Interviewer: How does a nanobody grip a surface where exposed hydrophobic side chains lie among charged groups, with helices beside a strand? This site on a DUF3168 domain-containing protein from Lactobacillales poses that problem.

The target sequence is MIKPSITQELYDTIYFNLEKMCYTVYEKLPEEEVPYPFIVMGPIHKRHRNLKTAIGVICDVDIDVWGDSESRFSVDSIIDEIDSVTRINTDSWKFIKRINESDCQILHDNSTDHDLLHGVMSLVFESR

The starting nanobody is EVQLVESGGGLVQAGGSLRLSCVASGITLENRVLAWYRQPPGNERDWVATIRRDGANYADSVKGRFTVSRDNAKNTLYLQMNSLEPEDTATYYCWDFQEQIWGQGTLVTVSS

Predicted starting complex, target first:
């Protein structure tokens, strides 16, 4: 049996947990108009860490939360809820959030009649 | 140490009701995203219900029959199960999104 990679396990775990939390989640920005709010999970980037004990990897997780003016409270709540995660256990791996390397911010654009909110989350997890 | 402990399971007749409890230690449940899952005998865990700051959501199979709630003073998550059916027979687990941990589970058996 081919086992999923460390990044695939992490991606699948986060994606399914978000869906089971009843968030609307996509793998990429949808091409058609969809209701706000929603989440887009980008690909996970793996980096190797120089450890004395060999197998430490760092995974960068990019999460985008999109909303409009009617969903501002929901966008903020989604960001806070996701940002509160300090550890993730997959089938094969235990991940700890590197809080000092993680960041989130909310950007908005009101240059038109549409207020759009864009939560930009860059989360960093380390496996041990 | 963070722990979740479920209780309240047992044998119940179809059409009956049961309330499950999940007591947390090492964490405060207020404003957390929490969920109930169930594992029928010989099957995978299925999602049952989720409670968030601004509401609760339910699997279609339990909607209208089950209610999730929390009591912050007792640091306890509840699942009220009404109109139970034999298909609801399972081990029920609570799950905390922030810590990504499960409880030990409590067995519910619904007899016809």
């Amino acid at each position: 049996m081919i086992k999923p990679s460390i990044t695939q396990e992490l991606y699948d775990t986060i994606y399914f947990n978000l869906e089971k939390m009843c968030y609307t989640v996509y793998e990429k920005l949808p091409e058609e108009e969809v209701p706000y709010p929603f989440i887009v999970m980008g690909p996970i980037h793996k980096r190797h860490r120089n450890l004395k004990t060999a197998i430490g990897v760092i995974c960068d997780v990019d999460i985008d939360v999109w909303g409009d003016s009617e969903s501002r409270f929901s966008v903020d709540s989604i960001i806070d809820e996701i940002d509160s995660v300090t550890r993730i256990n997959t089938d094969s791996w235990k991940f700890i959030k590197r809080i000092n390397e993680s960041d989130c911010q909310i950007l908005h654009d009101n240059s038109t009649d549409h207020d759009l909110l864009h939560g930009v989350m860059s989360l960093v997890f380390e496996s041990r | 140490e963070v722990q979740l402990v479920e209780s309240g399971g047992g044998l119940v007749q179809a059409g009956g009701s049961l309330r499950l409890s999940c007591v947390a230690s090492g964490i405060t449940l207020e404003n957390r995203v929490l969920a109930w899952y169930r594992q029928p005998p010989g099957n995978e865990r299925d999602w049952v219900a989720t409670i968030r700051r601004d509401g609760a959501n339910y699997a279609d199979s339990v909607k209208g029959r089950f209610t999730v709630s929390r009591d912050n003073a007792k640091n306890t998550l509840y699942l009220q199960m009404n109109s139970l059916e034999p298909e609801d027979t399972a081990t029920y687990y609570c799950w905390d999104f922030q810590e990504q941990i499960w409880g030990q589970g409590t067995l519910v058996t619904v007899s016809s």

Designer: All structures and binding outcomes here are computed, with no measurements behind them. Numbering is sequential along each chain, not an antibody scheme. Initially, the binder's framework and CDR2 loop gather around target Lys20 to Tyr23, while CDR3 reaches target Asn17, Met21 and Ser84 to Ile88.

Interviewer: What does Gln100 to Asn do in CDR3?

Designer: It is predicted to impair binding. Gln100 hydrogen-bonds to target Asn17 and rests against Arg87 and Ile88. The shorter amide may not reach, though the variant has no reliable docked structure to show this.

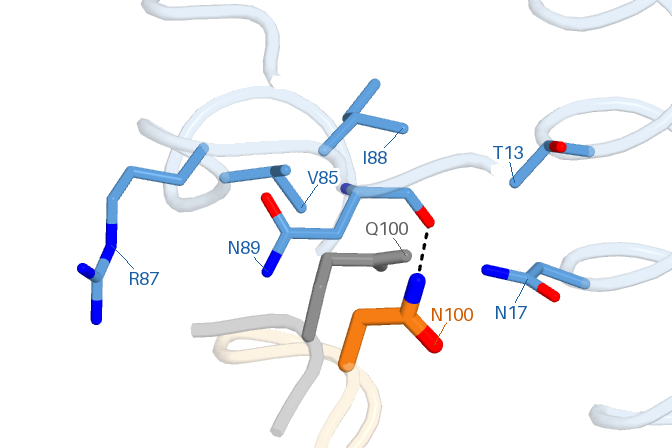
Gln100 to Asn, with the old side chain gray, the new one orange, and target residues including Asn17, Arg87 and Ile88 blue. The close-ups each come from a single predicted structure, whose polar contacts are dashed; only those that persist from model to model count as bonds in the text.

Interviewer: And Phe97 to Leu, in the same loop?

Designer: This variant is predicted to bind worse. The ring lies against target Met21 and Val85, whereas leucine's placement is uncertain. Being hydrophobic is apparently not enough.

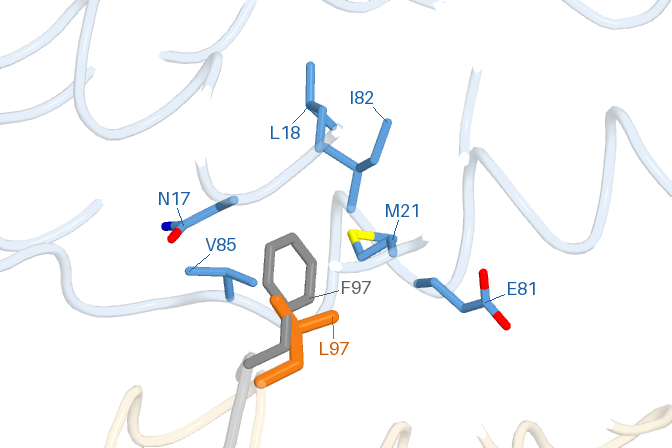
Phe97 to Leu beside target Met21 and Val85.

Interviewer: What about Phe97 to Val?

Designer: That is predicted to improve binding, and it becomes the parent sequence, the basis for further comparison. Valine touches target Asn17 and Met21. Binder Gln100 loses its bond to Asn17, but binder Arg53 and Asp54 gain contacts with target Phe73 and Ser74, respectively. The compact, branched side chain may let the nanobody settle differently than leucine does.

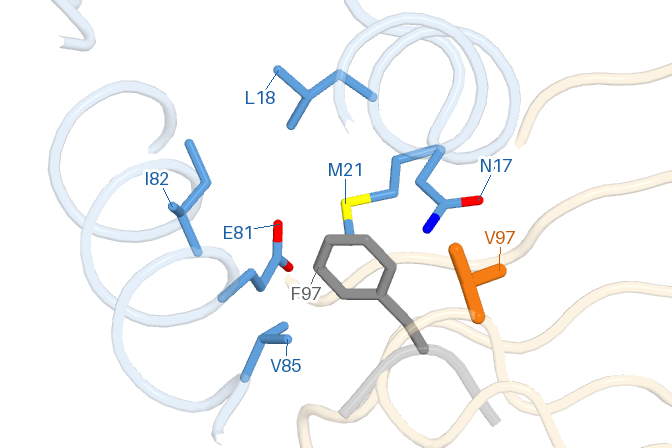
Phe97 to Val beside target Asn17, Met21 and Val85.

Interviewer: How does Asp54 to Glu fare in CDR2?

Designer: Predicted binding is about the same, so aspartate stays. Both acids touch target Phe73 and hydrogen-bond to Ser74, suggesting that the extra length is tolerated but adds little.

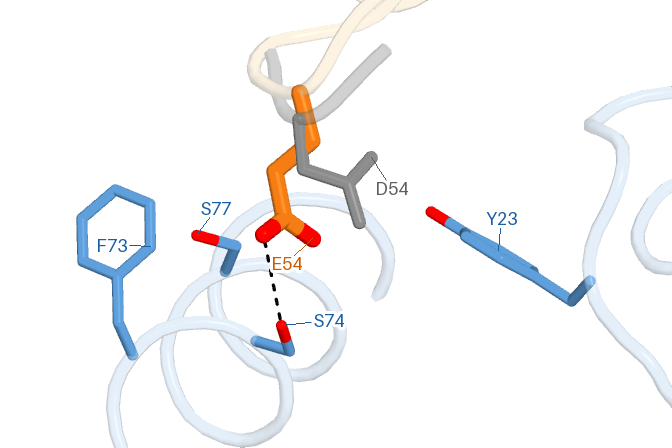
Asp54 to Glu near target Phe73 and Ser74.

Interviewer: What follows from Val97 to Asp?

Designer: The variant is predicted to bind far worse, with no dependable binding geometry. Putting a carboxylate where valine meets target Met21 probably strips water from a charge without compensation.

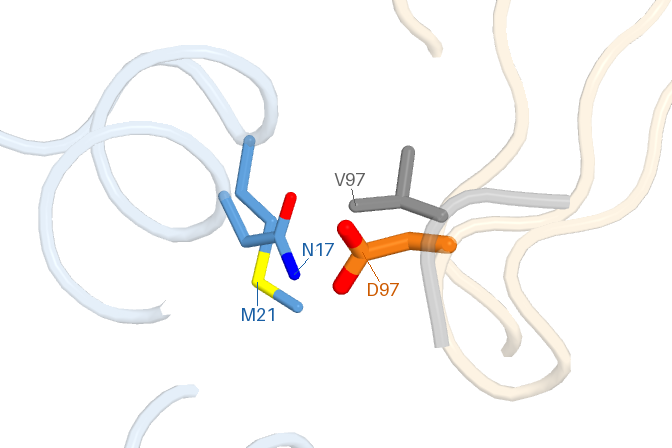
Val97 to Asp, overlaid on the parent pose, with target Asn17 and Met21.

Interviewer: And Thr50 to Ala, in CDR2?

Designer: It is predicted to impair binding severely. Threonine hydrogen-bonds to the backbone of target Lys20 and fits against Met21 and Cys22. Alanine's contacts are uncertain, and it removes both a hydroxyl and bulk, so either could matter.

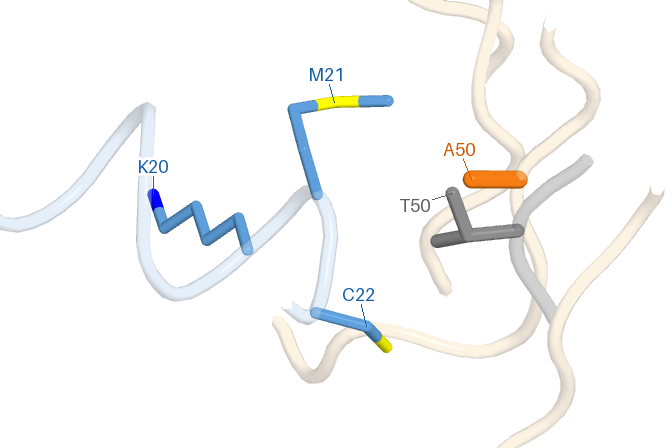
Thr50 to Ala beside target Lys20, Met21 and Cys22.

Interviewer: What about nearby Arg53 to His?

Designer: Much worse binding is predicted. Arginine forms a salt bridge with target Asp76, hydrogen-bonds to Ser77 and touches Phe73. The variant cannot be placed reliably, but a shorter, mostly neutral histidine seems poorly suited to this acidic helix.

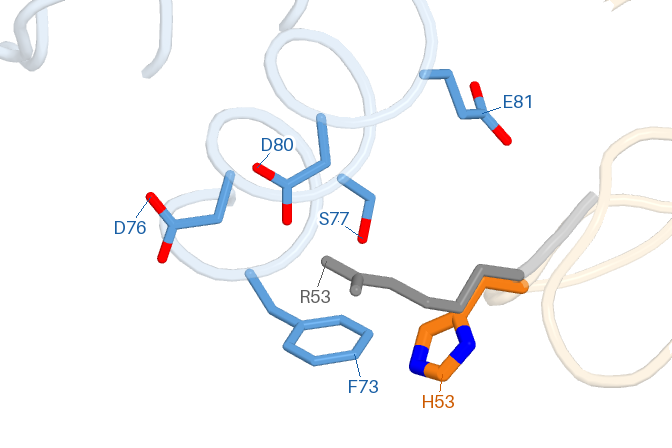
Arg53 to His near target Asp76, Ser77 and Asp80.

Interviewer: And Asp54 to Ala?

Designer: This is predicted to bind far worse, and no convincing complex emerges. A methyl group may be too small to replace aspartate's contacts with target Phe73 and Ser74.

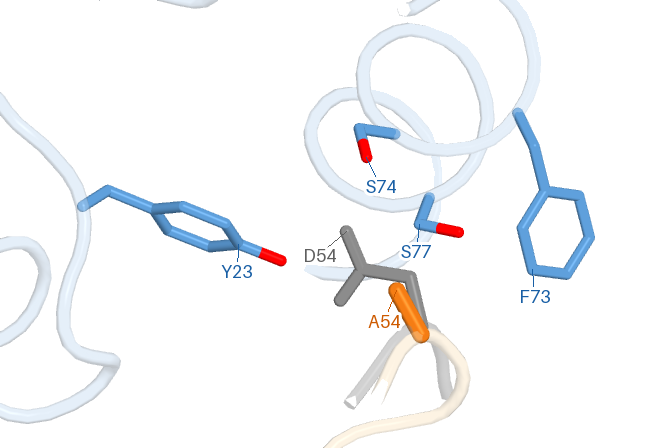
Asp54 to Ala, overlaid on the parent pose, with target Phe73 and Ser74.

Interviewer: What happens with Arg53 to Val and Gln100 to Ile together?

Designer: The pair is predicted to impair binding greatly, leaving the docking unresolved. Valine cannot keep the salt bridge to target Asp76, nor can isoleucine's side chain replace glutamine's hydrogen bond to the target's Asn89 backbone. Neither replacement can be blamed alone.

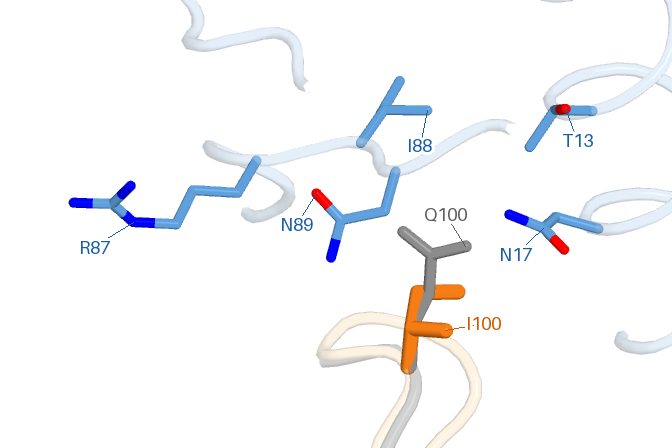
Gln100 to Ile, overlaid on the parent pose, with target Asn17 and Asn89.

Interviewer: How about Gln100 to Asp?

Designer: It is predicted to bind better and joins Val97 in the parent sequence. Aspartate keeps the bond to the backbone of target Asn89 and adds packing and a side-chain hydrogen bond there. Binder Arg52 also gains a salt bridge to target Glu81, although binder Asp54 lets go of Ser74, so the benefit may be distributed.

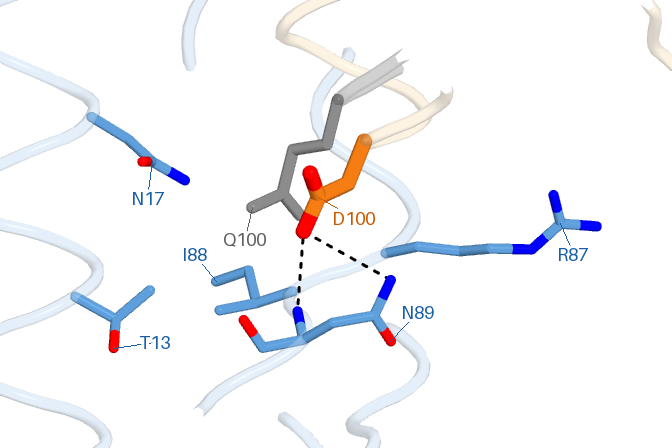
Gln100 to Asp near target Arg87 and Asn89.

Interviewer: What does Asp54 to Leu do?

Designer: It leaves predicted binding essentially unchanged and is not kept. Aspartate's hydrogen bond, now to target Ser77, gives way to packing against Phe73, Ser74 and Ser77. Charge seems dispensable here if the side chain offers enough surface.

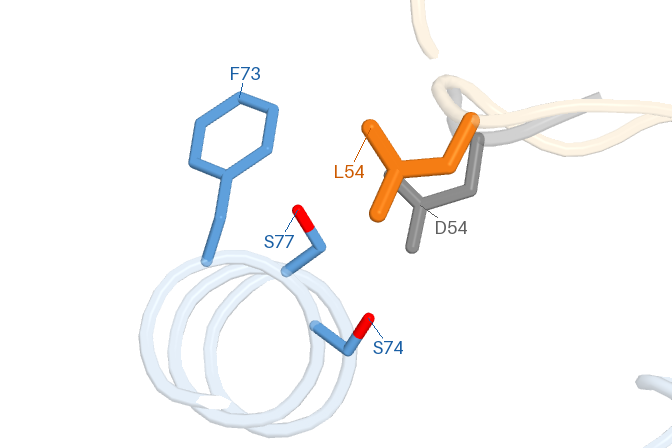
Asp54 to Leu beside target Phe73, Ser74 and Ser77.

Interviewer: And Asp54 to Phe?

Designer: That variant is predicted to bind worse. The ring touches target Phe73 and Ser77, but binder Arg53 loses its salt bridge to Asp76 and its packing against Ser77. Crowding is possible, though leucine also disturbs Arg53 without penalty, so the contacts explain this only partly.

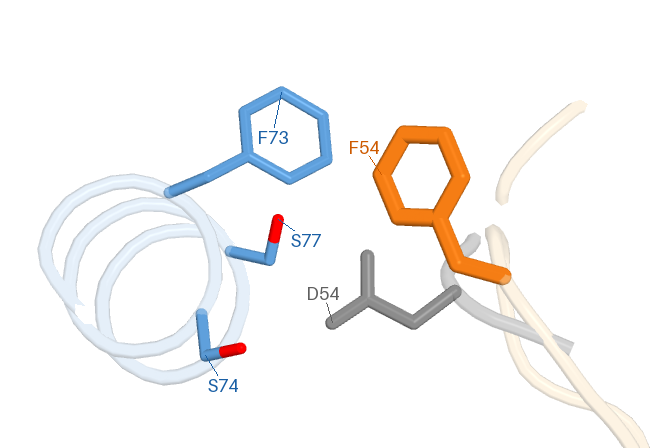
Asp54 to Phe beside target Phe73 and Ser77.

Interviewer: What about Arg52 to Ser, also in CDR2?

Designer: It is predicted to impair binding sharply. Arginine lies against target Tyr23 and pairs with Glu81. The variant's orientation is uncertain, but serine presumably lacks the reach and charge for those roles.

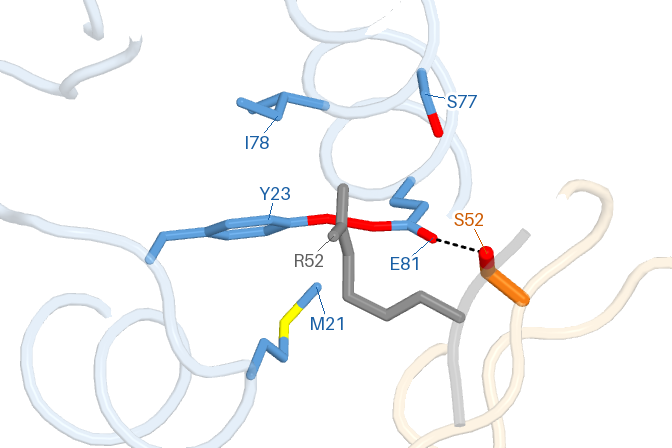
Arg52 to Ser near target Tyr23 and Glu81.

Interviewer: And Asn57 to His, further along that loop?

Designer: Better binding is predicted, so His57 enters the parent sequence. Both residues touch target Cys22, while binder Arg53 gains packing against Glu81 and loses its bridge to Asp76. The ring may cover Cys22 better, but the contacts give no clear reason.

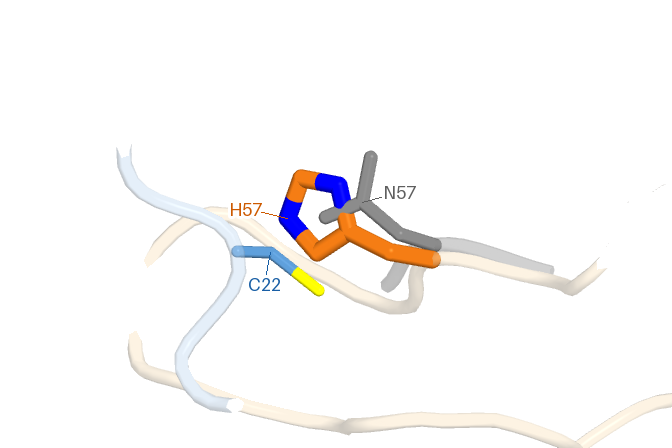
Asn57 to His beside target Cys22.

Interviewer: How does Thr50 to Met fare?

Designer: It is predicted to bind about equally well, and threonine stays. Methionine keeps contact with target Met21 but loses the bond to the Lys20 backbone, which binder Tyr37 now supplies. Set beside alanine, this suggests that filling the space matters more than the hydroxyl itself.

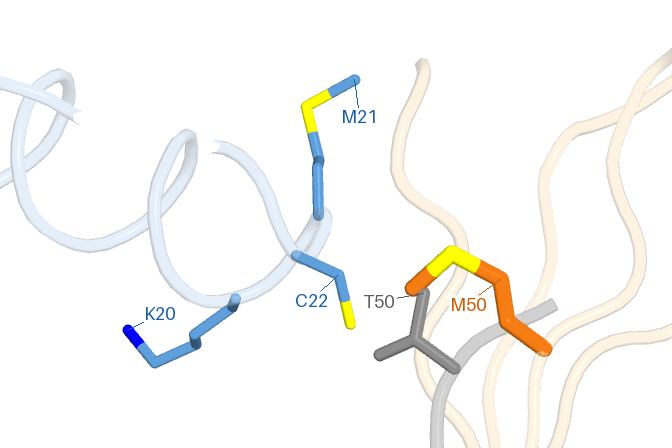
Thr50 to Met beside target Lys20 and Met21.

Interviewer: What about changing Asp100 to Gln?

Designer: The reversal is predicted to impair binding substantially. Aspartate hydrogen-bonds to the backbone of target Asn89, whereas glutamine now only grazes Thr13, Asn17 and Asn89. Binder Arg52 also loses its salt bridge to Glu81, so the effect seems to spread across the interface.

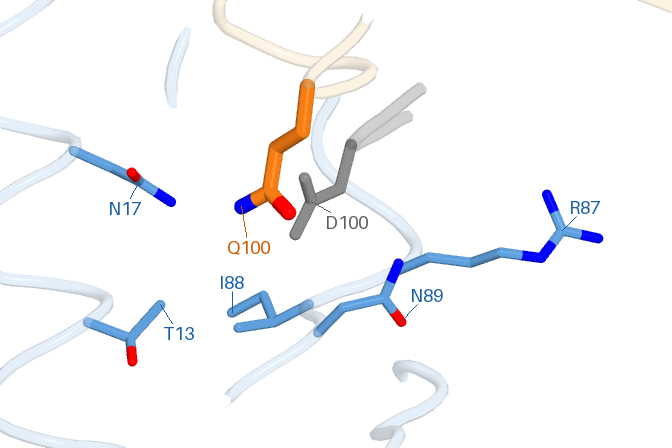
Asp100 to Gln near target Thr13, Asn17 and Asn89.

Interviewer: And Arg53 to Lys?

Designer: Predicted binding holds steady, and the parent sequence keeps arginine. Lysine preserves the salt bridge, now with target Asp80, and the contacts with Ser77 and Glu81. A long, positive side chain appears to suffice.

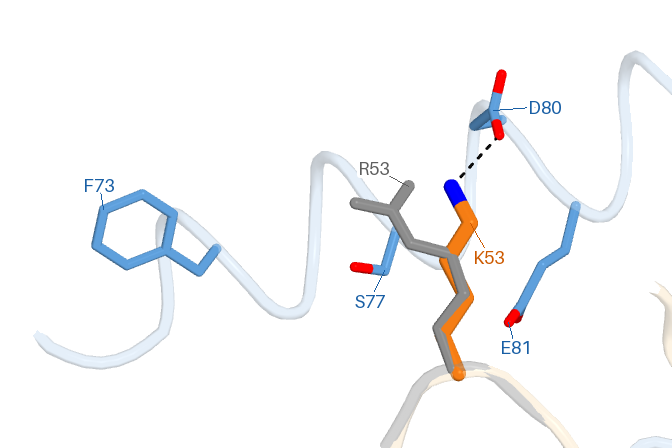
Arg53 to Lys near target Ser77, Asp80 and Glu81.

Interviewer: What happens with Val97 to Phe and Asp100 to Tyr together?

Designer: This variant is predicted to bind far better, and both replacements are kept. Where valine touches only target Met21, phenylalanine also reaches Leu18 and Val85. Where aspartate holds only target Asn89, tyrosine lies across Asn17, Arg87, Ile88 and Asn89, hydrogen-bonding to Asn17 and, through its backbone, to Asn89. The rings plausibly fill the space between helix and strand, but their contributions cannot be separated.

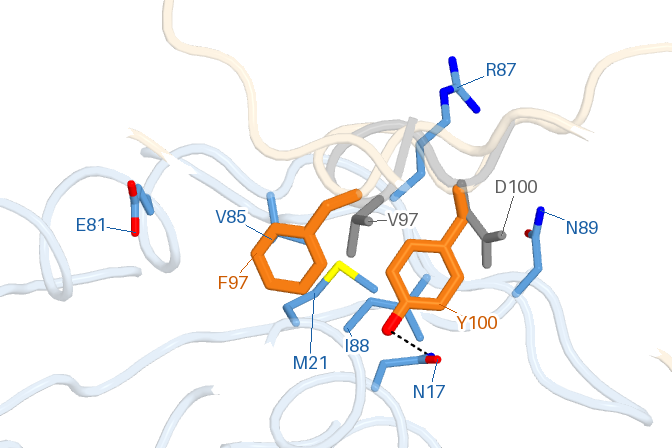
Val97 to Phe and Asp100 to Tyr among target Asn17, Met21, Val85 and Asn89.

Interviewer: And Ala35 to Lys, in CDR1?

Designer: It is predicted to impair binding heavily, with no trustworthy arrangement of the complex. Alanine sits against target Met21, where a long, charged side chain probably finds neither room nor a partner.

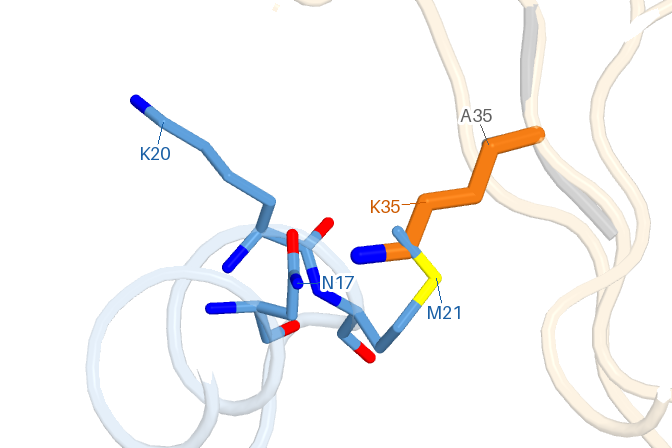
Ala35 to Lys, overlaid on the parent pose, with target Lys20 and Met21.

Interviewer: Which design comes out best overall?

Designer: The one carrying Asn57 to His and Gln100 to Tyr, with the original Phe97 restored. It is predicted to bind far better than the start, and its interface is modelled with confidence.

Its sequence is EVQLVESGGGLVQAGGSLRLSCVASGITLENRVLAWYRQPPGNERDWVATIRRDGAHYADSVKGRFTVSRDNAKNTLYLQMNSLEPEDTATYYCWDFQEYIWGQGTLVTVSS

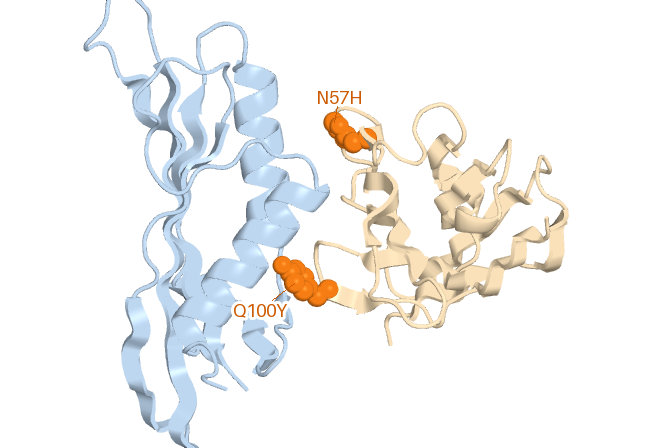
The whole complex, with the target pale blue, the binder pale orange, and the changed side chains His57 and Tyr100 as orange spheres.

Interviewer: So what does this target want from a binder?

Designer: The predictions favor close packing around target Met21, supplied by binder Val33, Trp95, a small Ala35, threonine or methionine at 50, and a hydrophobic residue at 97. That last choice depends on context: valine is preferred alongside Gln100, yet the best combination is Phe97 with Tyr100. Binder Trp47 and Gln98 add hydrogen bonds to the target backbone.

In CDR2, they favor Arg52 and arginine or lysine at 53 facing target Glu81 and Asp80, histidine at 57 against target Cys22, and a medium-sized residue at 54, acidic or aliphatic. They disfavor charges beside target Met21, short neutral side chains at binder positions 52 and 53, alanine at 50 or 54, phenylalanine at 54, leucine at 97, and an amide at 100.